# A nanobody against an AraC-type domain protein from Dichelobacter nodosus

The starting design is a 120-residue nanobody (VHH) that sits against a loop and neighbouring strands of its target, an AraC-type arabinose-binding/dimerisation domain-containing protein from Dichelobacter nodosus. All structures and binding outcomes here are computed predictions, not laboratory measurements.

Target sequence: MQHYALDPNALLGGILAEDETQQIVQLALQKGNEIPPYCANAVILLIVFNGRAEIITQQEKYTAAQYDIIRLAANERHRISALEDNTLILAVKQFVAA

Starting nanobody: QVQLQESGGGLVQAGGSLRLSCAASGRTSGIKTMAWFRQTPGKEREFVAAIQLDLDIELYADSVKGRLTISRGNAKNTVSLQMNVLKPDDTAVYYCAAVEGLKSIKEAYWGQGTQVTVSS

Folding the sequences together gives this model.
């Protein structure tokens, strides 16, 4: 059993866990911070634990708030813009088998 | 133990540019975030910019957006701060900070600082 705790006071965030099947990332963002356009060969869950962020894809945008879950398909390009200070997001990437 | 060495500070006229550099040495394998802070006498250190080294995510204080740019340097665990259109208000000691893993700034390693002075 491995366990991880989110740290809302982390500077910026980073990778919590990674193996051949998954990558788990904490994002700790302040208002106006942006994650540039990104995609991976992975289904990505974005889970908002605090704050608010805009998730923008080629097709749409959605304002996600605390407790929202956004599911992105494999290779779906997206960017993230924090709308509030102390926006805490967990990104779970589930890699698609080659 | 991690040691940080800043360089590139100095005296510059308003509107000018400087490029600060910071190199981390020692047991650096756990360093995942590097940042710049600045301090004027009698005030607390102020956040300027940070970069997360695995994800290349950059953060900036609102007061420096568009003028200061953090980037990773050519060597591993080296970061720089490109400072453009400098104002007298940018005069401060600039400190490099490095954080292991997902630790907070309270657990950071700090450099000795480099003075930046912007004259009018």

Numbering runs sequentially along each chain, not by an antibody scheme. Target residues are labelled as such, and all others are the binder's.

Thr33 in CDR1, Ala50 in CDR2 and Val99 in CDR3 gather around target Leu11. In CDR2, Gln52, Ile57 and Leu59 meet target Leu12, while Leu55 and Asp54 touch target Gly14 and Ile15, respectively. In CDR3, Leu102 lies over target Gly13, Gly14 and Leu16, and Ser104 rests against target Asn9.

Each design is compared with the parent sequence, the best design up to that point.

## CDR3 and CDR2 side chains

What does Leu102Trp do in CDR3?

Result: It is predicted to impair binding. Leucine covers target Gly13, Gly14 and Leu16, but with tryptophan the binder cannot be placed reliably. The rigid ring may fit poorly against this glycine-rich stretch.

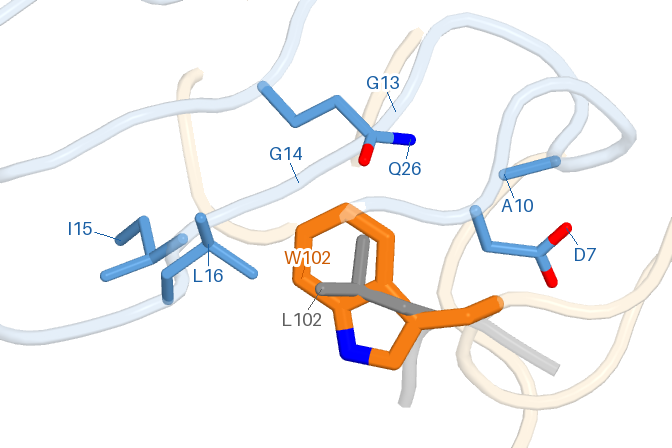
Leu102Trp, with the old side chain gray, the new one orange, and target residues including Gly13, Gly14 and Leu16 blue. Each close-up shows one of several predicted models, with close polar atoms joined by dashes; some don't hold up in repeat predictions, and the text doesn't count them.

How does Ser104Leu, further along CDR3, fare?

Result: The design comes out behind in the prediction. Serine touches target Asn9, whereas the leucine design has no dependable placement. A larger, nonpolar group may suit that polar neighbour less well.

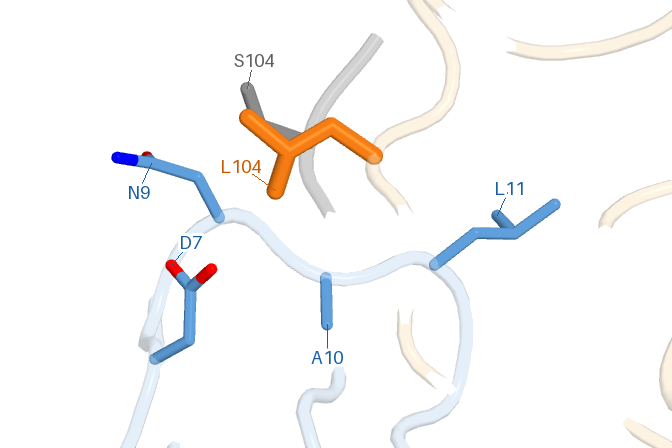
Ser104Leu near target Asp7, Asn9 and Leu11.

What follows from Leu59Ala in CDR2?

Result: Binding is predicted to improve, and Ala59 enters the parent sequence. Leucine touches target Leu12 and Asn33, and alanine keeps only the latter contact, while Leu102 gains target Ala10. Removing bulk may let the binder settle more comfortably.

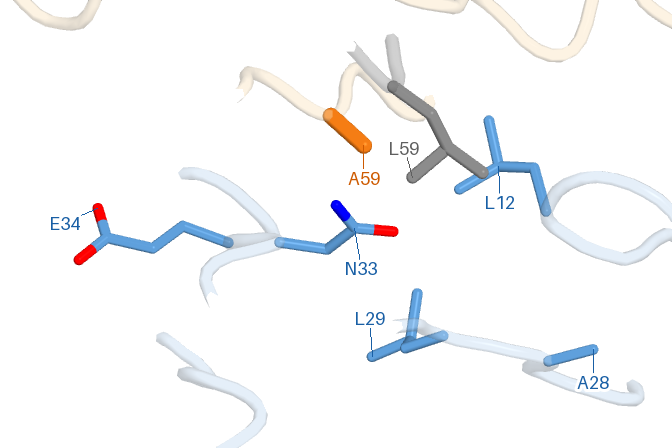
Leu59Ala near target Leu12, Leu29 and Asn33.

What happens when Leu102Arg puts a charge in CDR3?

Result: This design comes out ahead in the prediction, so Arg102 is kept. The parent's leucine touches target Ala10, Gly13 and Gly14. Arginine lies against target Gly14 and Leu16, and Gln52 loses target Leu12. A flexible, polar side chain may better suit the accessible backbone here.

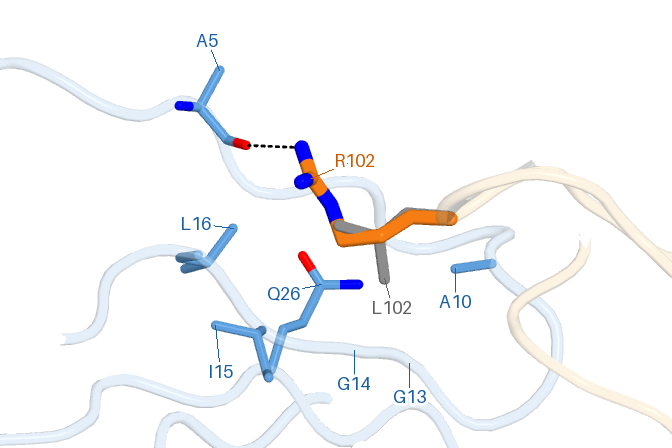
Leu102Arg near target Ala10, Gly14 and Leu16.

## Along target Leu11 to Gly14

Does removing a methyl group in CDR1 with Thr33Ser matter?

Result: It is predicted to impair binding. Serine still touches target Leu11 and adds a hydrogen bond to its backbone. Gln52 and Ala59 also gain contacts, while Ile57 loses target Leu27. These mixed changes do not clearly explain the outcome.

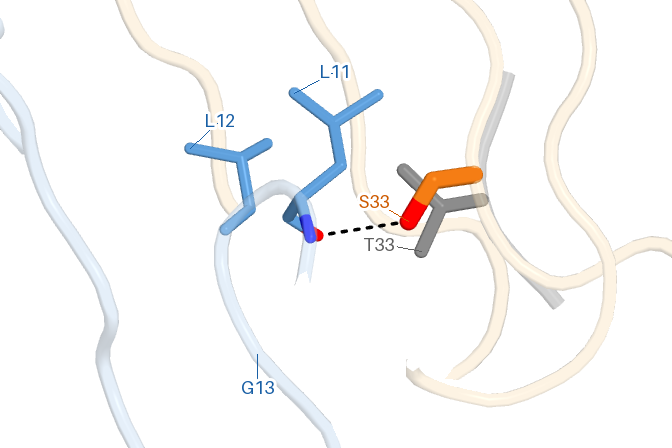
Thr33Ser near target Leu11, Leu12 and Gly13.

How does Ala50Arg in CDR2 compare with the parent sequence?

Result: It comes out far behind in the prediction. Alanine sits against target Leu12, and with arginine no convincing complex emerges. A long, charged side chain probably cannot fit this nonpolar spot.

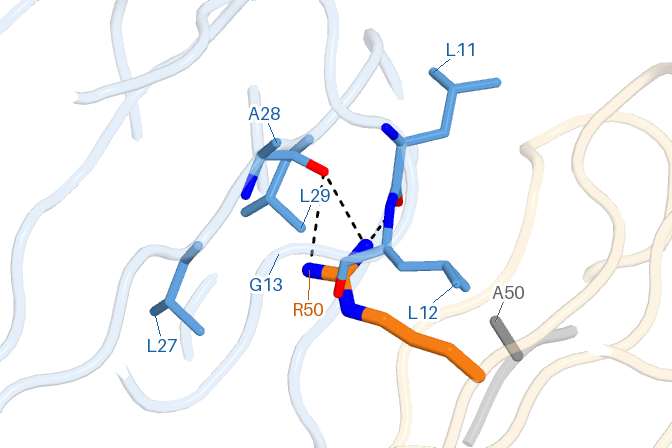
Ala50Arg near target Leu11, Leu12 and Leu27.

What do Thr33Tyr in CDR1 and Gln52Asn in CDR2 do together?

Result: The pair is predicted to impair binding greatly. In the parent sequence, Thr33 touches target Leu11 and Gln52 touches target Gly14. Afterwards the binder's position is uncertain, and neither substitution can be singled out as the cause.

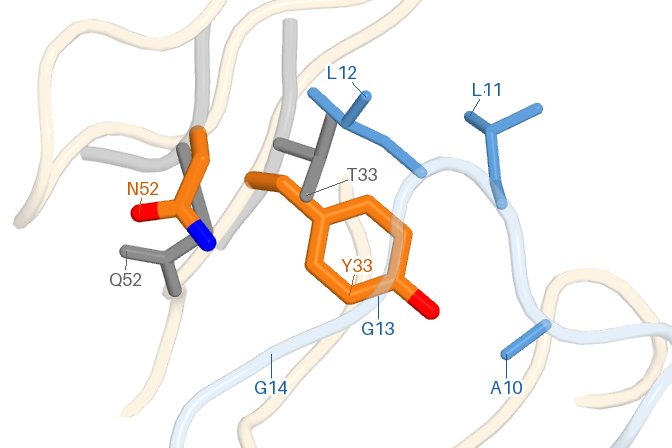
Thr33Tyr and Gln52Asn near target Leu11, Leu12 and Gly14.

What does Arg102Asn change in CDR3?

Result: The design comes out about level in the prediction, and Arg102 stays. Asparagine gives up target Leu16 but hydrogen-bonds to target Gln26 and the backbone of target Gly14 and Ile15. Elsewhere, gains at target Leu11 and Leu12 accompany losses at target Leu27, Asn33 and Pro36. Positive charge therefore seems dispensable here.

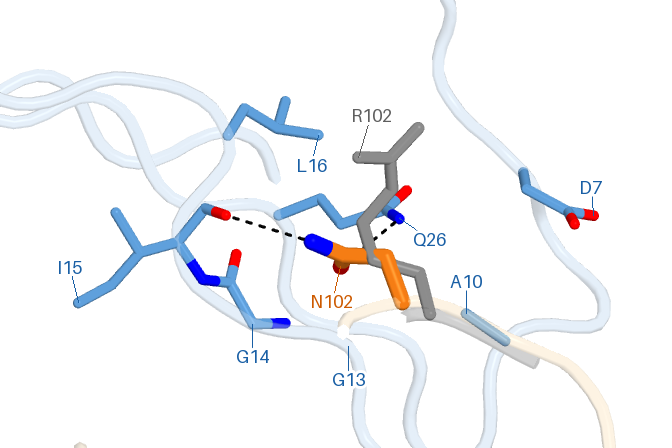
Arg102Asn near target Gly14, Ile15 and Gln26.

What comes of lengthening a CDR3 side chain with Val99Leu?

Result: Predicted binding is greatly impaired. Both residues touch target Leu11, but Ala50, Ile57 and Arg102 lose target Leu12, Leu27 and Gly14, respectively. Although Gln52 regains target Leu12, the extra bulk may push other parts of the binder away.

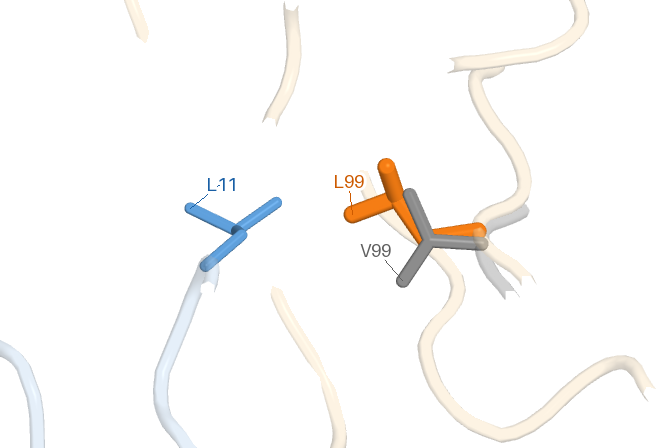
Val99Leu beside target Leu11.

How does a hydroxyl group in CDR2, from Ala50Ser, affect the design?

Result: It falls far behind in the prediction. Alanine rests on target Leu12, which serine only grazes. Burying a hydroxyl beside leucine is probably costly, so smallness alone seems insufficient.

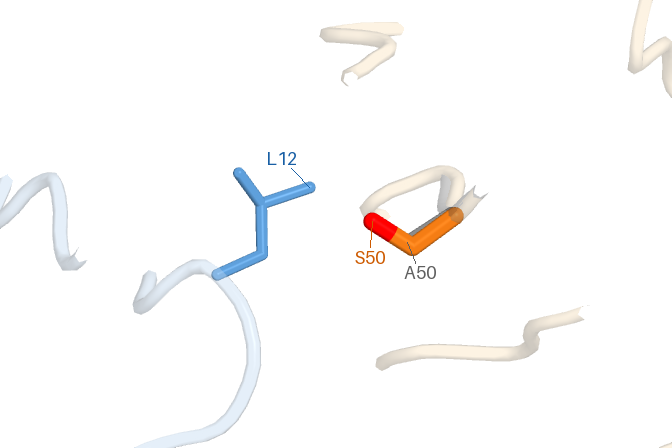
Ala50Ser beside target Leu12.

What is the effect of Lys103Tyr in CDR3?

Result: It is predicted to impair binding severely. The main-chain hydrogen bond between Lys103 and target Leu11 disappears, and tyrosine merely brushes target Ala10 and Leu11. Phe47, Gln52 and Ile57 lose contacts, though Ala59 gains target Leu12. The substitution may alter how the CDR3 backbone lies.

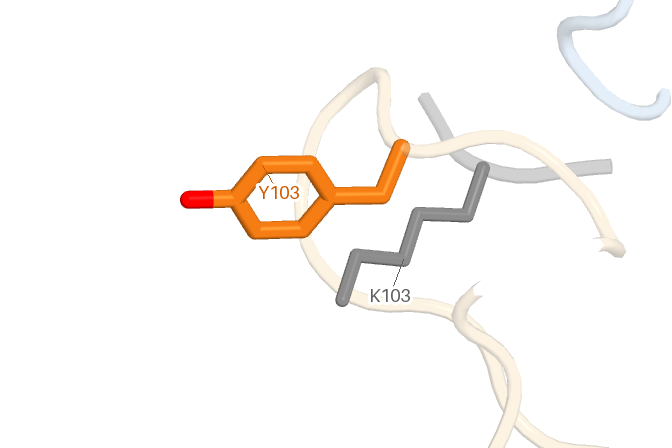
Lys103Tyr, with no target residue near enough to be drawn.

Where does Thr33Gln in CDR1 leave the design?

Result: It comes out ahead in the prediction, and Gln33 is carried forward. Glutamine keeps the contact with target Leu11 and hydrogen-bonds to the backbone of target Leu12 and Gly13. Ala59, Arg102 and Ile105 also gain contacts on this loop. Its amide appears to reach backbone groups that threonine and serine do not.

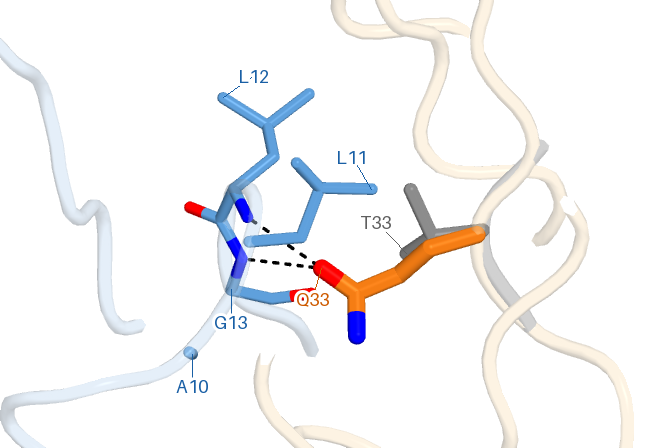
Thr33Gln near target Leu11, Leu12 and Gly13.

## Across the CDR2 face

What does Glu58Tyr do in CDR2?

Result: The prediction puts it behind the parent sequence. Either side chain touches target Pro36. Arg102 gains a hydrogen bond to target Gln26, but framework Asp62 loses its backbone bond to target Gly32, and Phe47 and Ala59 lose target Asn33 and Leu12, respectively. The ring may shift the neighbouring framework.

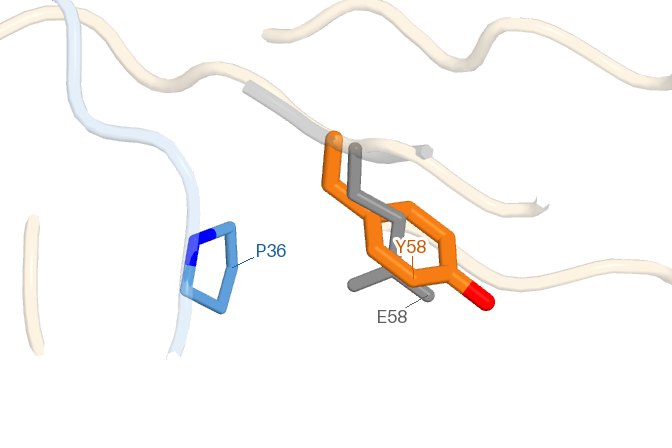
Glu58Tyr beside target Pro36.

How do Leu55Asn in CDR2 and Lys106Glu in CDR3 fare as a pair?

Result: They are predicted to improve binding, and both join the parent sequence. Leu55 touches target Gly14, Ile15 and Val25, while asparagine keeps only target Ile15. Gln52 now meets target Leu12 and Gly13, hydrogen-bonding to the former's backbone. Position 106 makes no lasting target contact in either form, but the effects of the two substitutions cannot be separated.

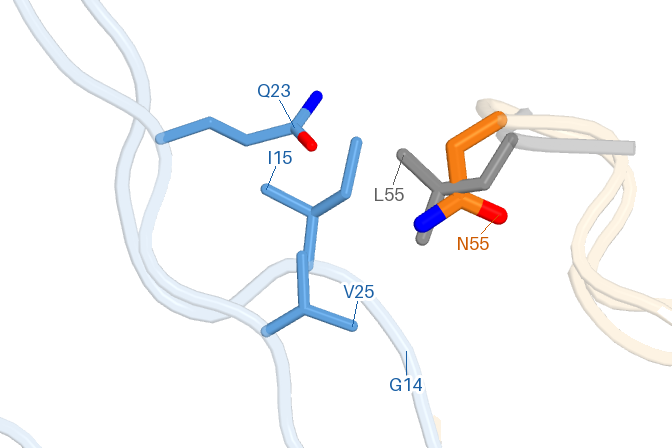
Leu55Asn near target Gly14, Ile15 and Val25.

What about a larger nonpolar side chain in CDR2, with Ala50Ile?

Result: The design comes out far behind in the prediction. Isoleucine touches target Leu11 as well as target Leu12, and Asp54 and Glu58 gain contacts. However, Gln33 loses target Leu11, and Gln52 loses target Gly13 and its bond to target Leu12. The bulk may displace the loop from both glutamines.

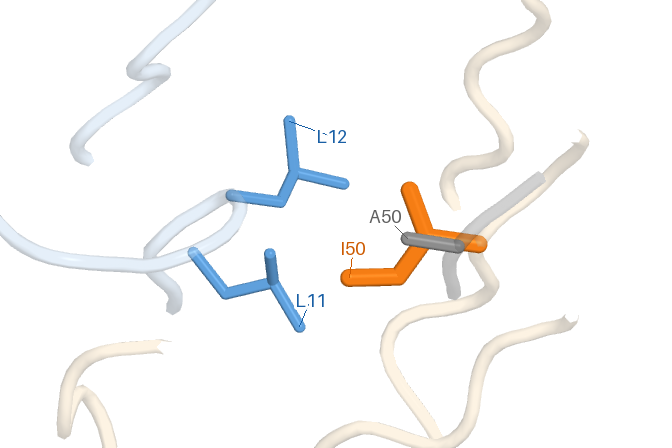
Ala50Ile beside target Leu11 and Leu12.

## Around target Leu11 and Leu12

How does Lys103Ile in CDR3 compare?

Result: Binding is predicted to be greatly impaired. As with tyrosine, the backbone bond to target Leu11 gives way to a faint contact. Gln33 loses target Leu11 and Arg102 loses target Asp7, despite gains at Phe47 and Glu58. Lysine may support a loop shape that neither replacement maintains.

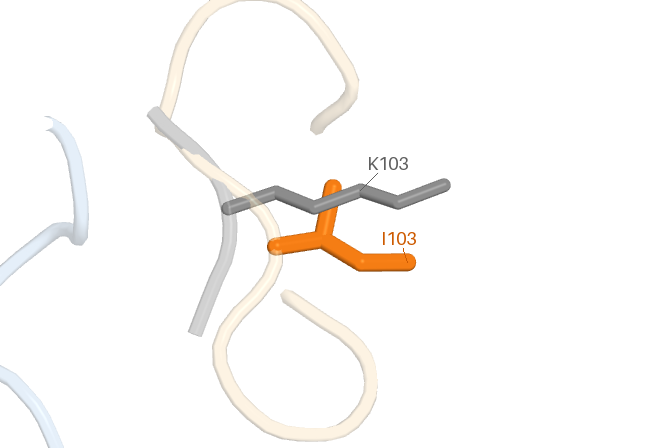
Lys103Ile, with no target residue within drawing range.

What happens with Ala35Tyr in CDR1?

Result: It lands far behind in the prediction. Alanine only just reaches target Leu11, and tyrosine leaves the binder without a reliable placement. There is probably too little room for a ring.

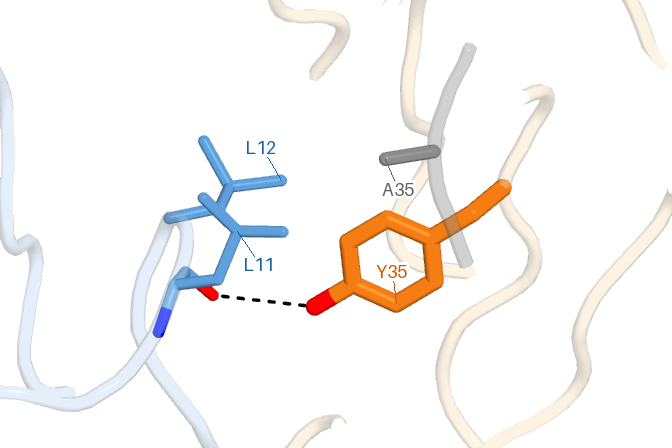
Ala35Tyr near target Leu11 and Leu12.

What follows from Ala59His in CDR2?

Result: It is predicted to impair binding sharply. Alanine touches target Leu12 in this parent sequence, while histidine yields no trustworthy complex. Together with the leucine comparison, this suggests that space here is limited.

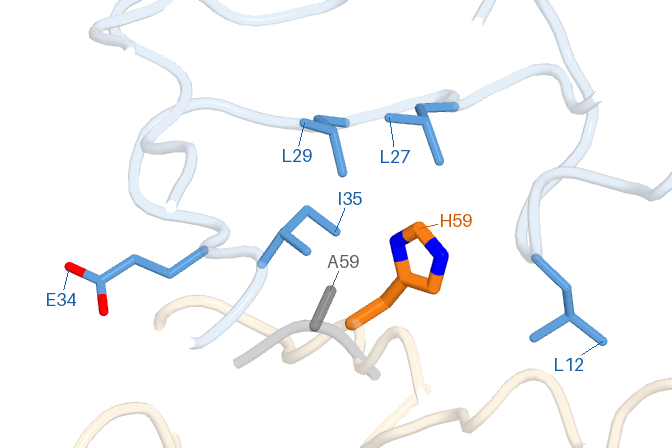
Ala59His near target Leu12, Leu27 and Ile35.

## The whole interface

The best design carries Thr33Gln, Leu55Asn, Leu59Ala, Leu102Arg and Lys106Glu. It comes out far ahead of the start in the prediction, with a confidently modelled interface.

Final nanobody: QVQLQESGGGLVQAGGSLRLSCAASGRTSGIKQMAWFRQTPGKEREFVAAIQLDNDIEAYADSVKGRLTISRGNAKNTVSLQMNVLKPDDTAVYYCAAVEGRKSIEEAYWGQGTQVTVSS

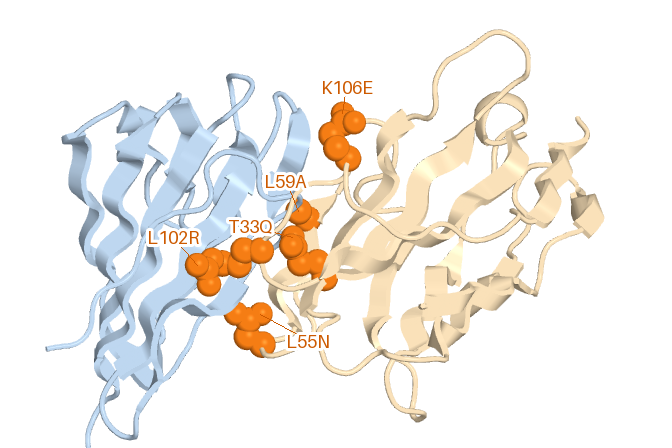
The final complex, with the target pale blue, the binder pale orange and side chains that differ from the start as orange spheres.

The predictions favor a close nonpolar fit around target Leu11 and Leu12. Phe37, Val99 and Ile105 meet the first, and Ala50 and Ala59 meet the second. Nearby, Ile57 rests on target Leu27 and Ile35.

They also favor polar partners for the target's backbone. Gln33 bonds to target Leu12 and Gly13, Gln52 to target Leu12, and the Lys103 main chain to target Leu11. Arg102 bonds to the backbone of target Ala5 and Ile15 and forms a salt bridge with target Asp7, although asparagine does about as well in an earlier parent sequence. Asn55 and Glu106 are supported only as a pair.

The framework also takes part, though no substitution tests it. Tyr60 and Asp62 make backbone bonds with target Glu34 and Gly32, respectively, and Lys65 forms a salt bridge with target Glu34.

The predictions disfavor added bulk at binder positions 35, 50, 59 and 99, serine at 33 or 50, aromatic rings at 58 or 102, leucine at 104, and tyrosine or isoleucine at 103. They favor alanine where space appears tight and hydrogen-bonding side chains where the target's backbone is within reach.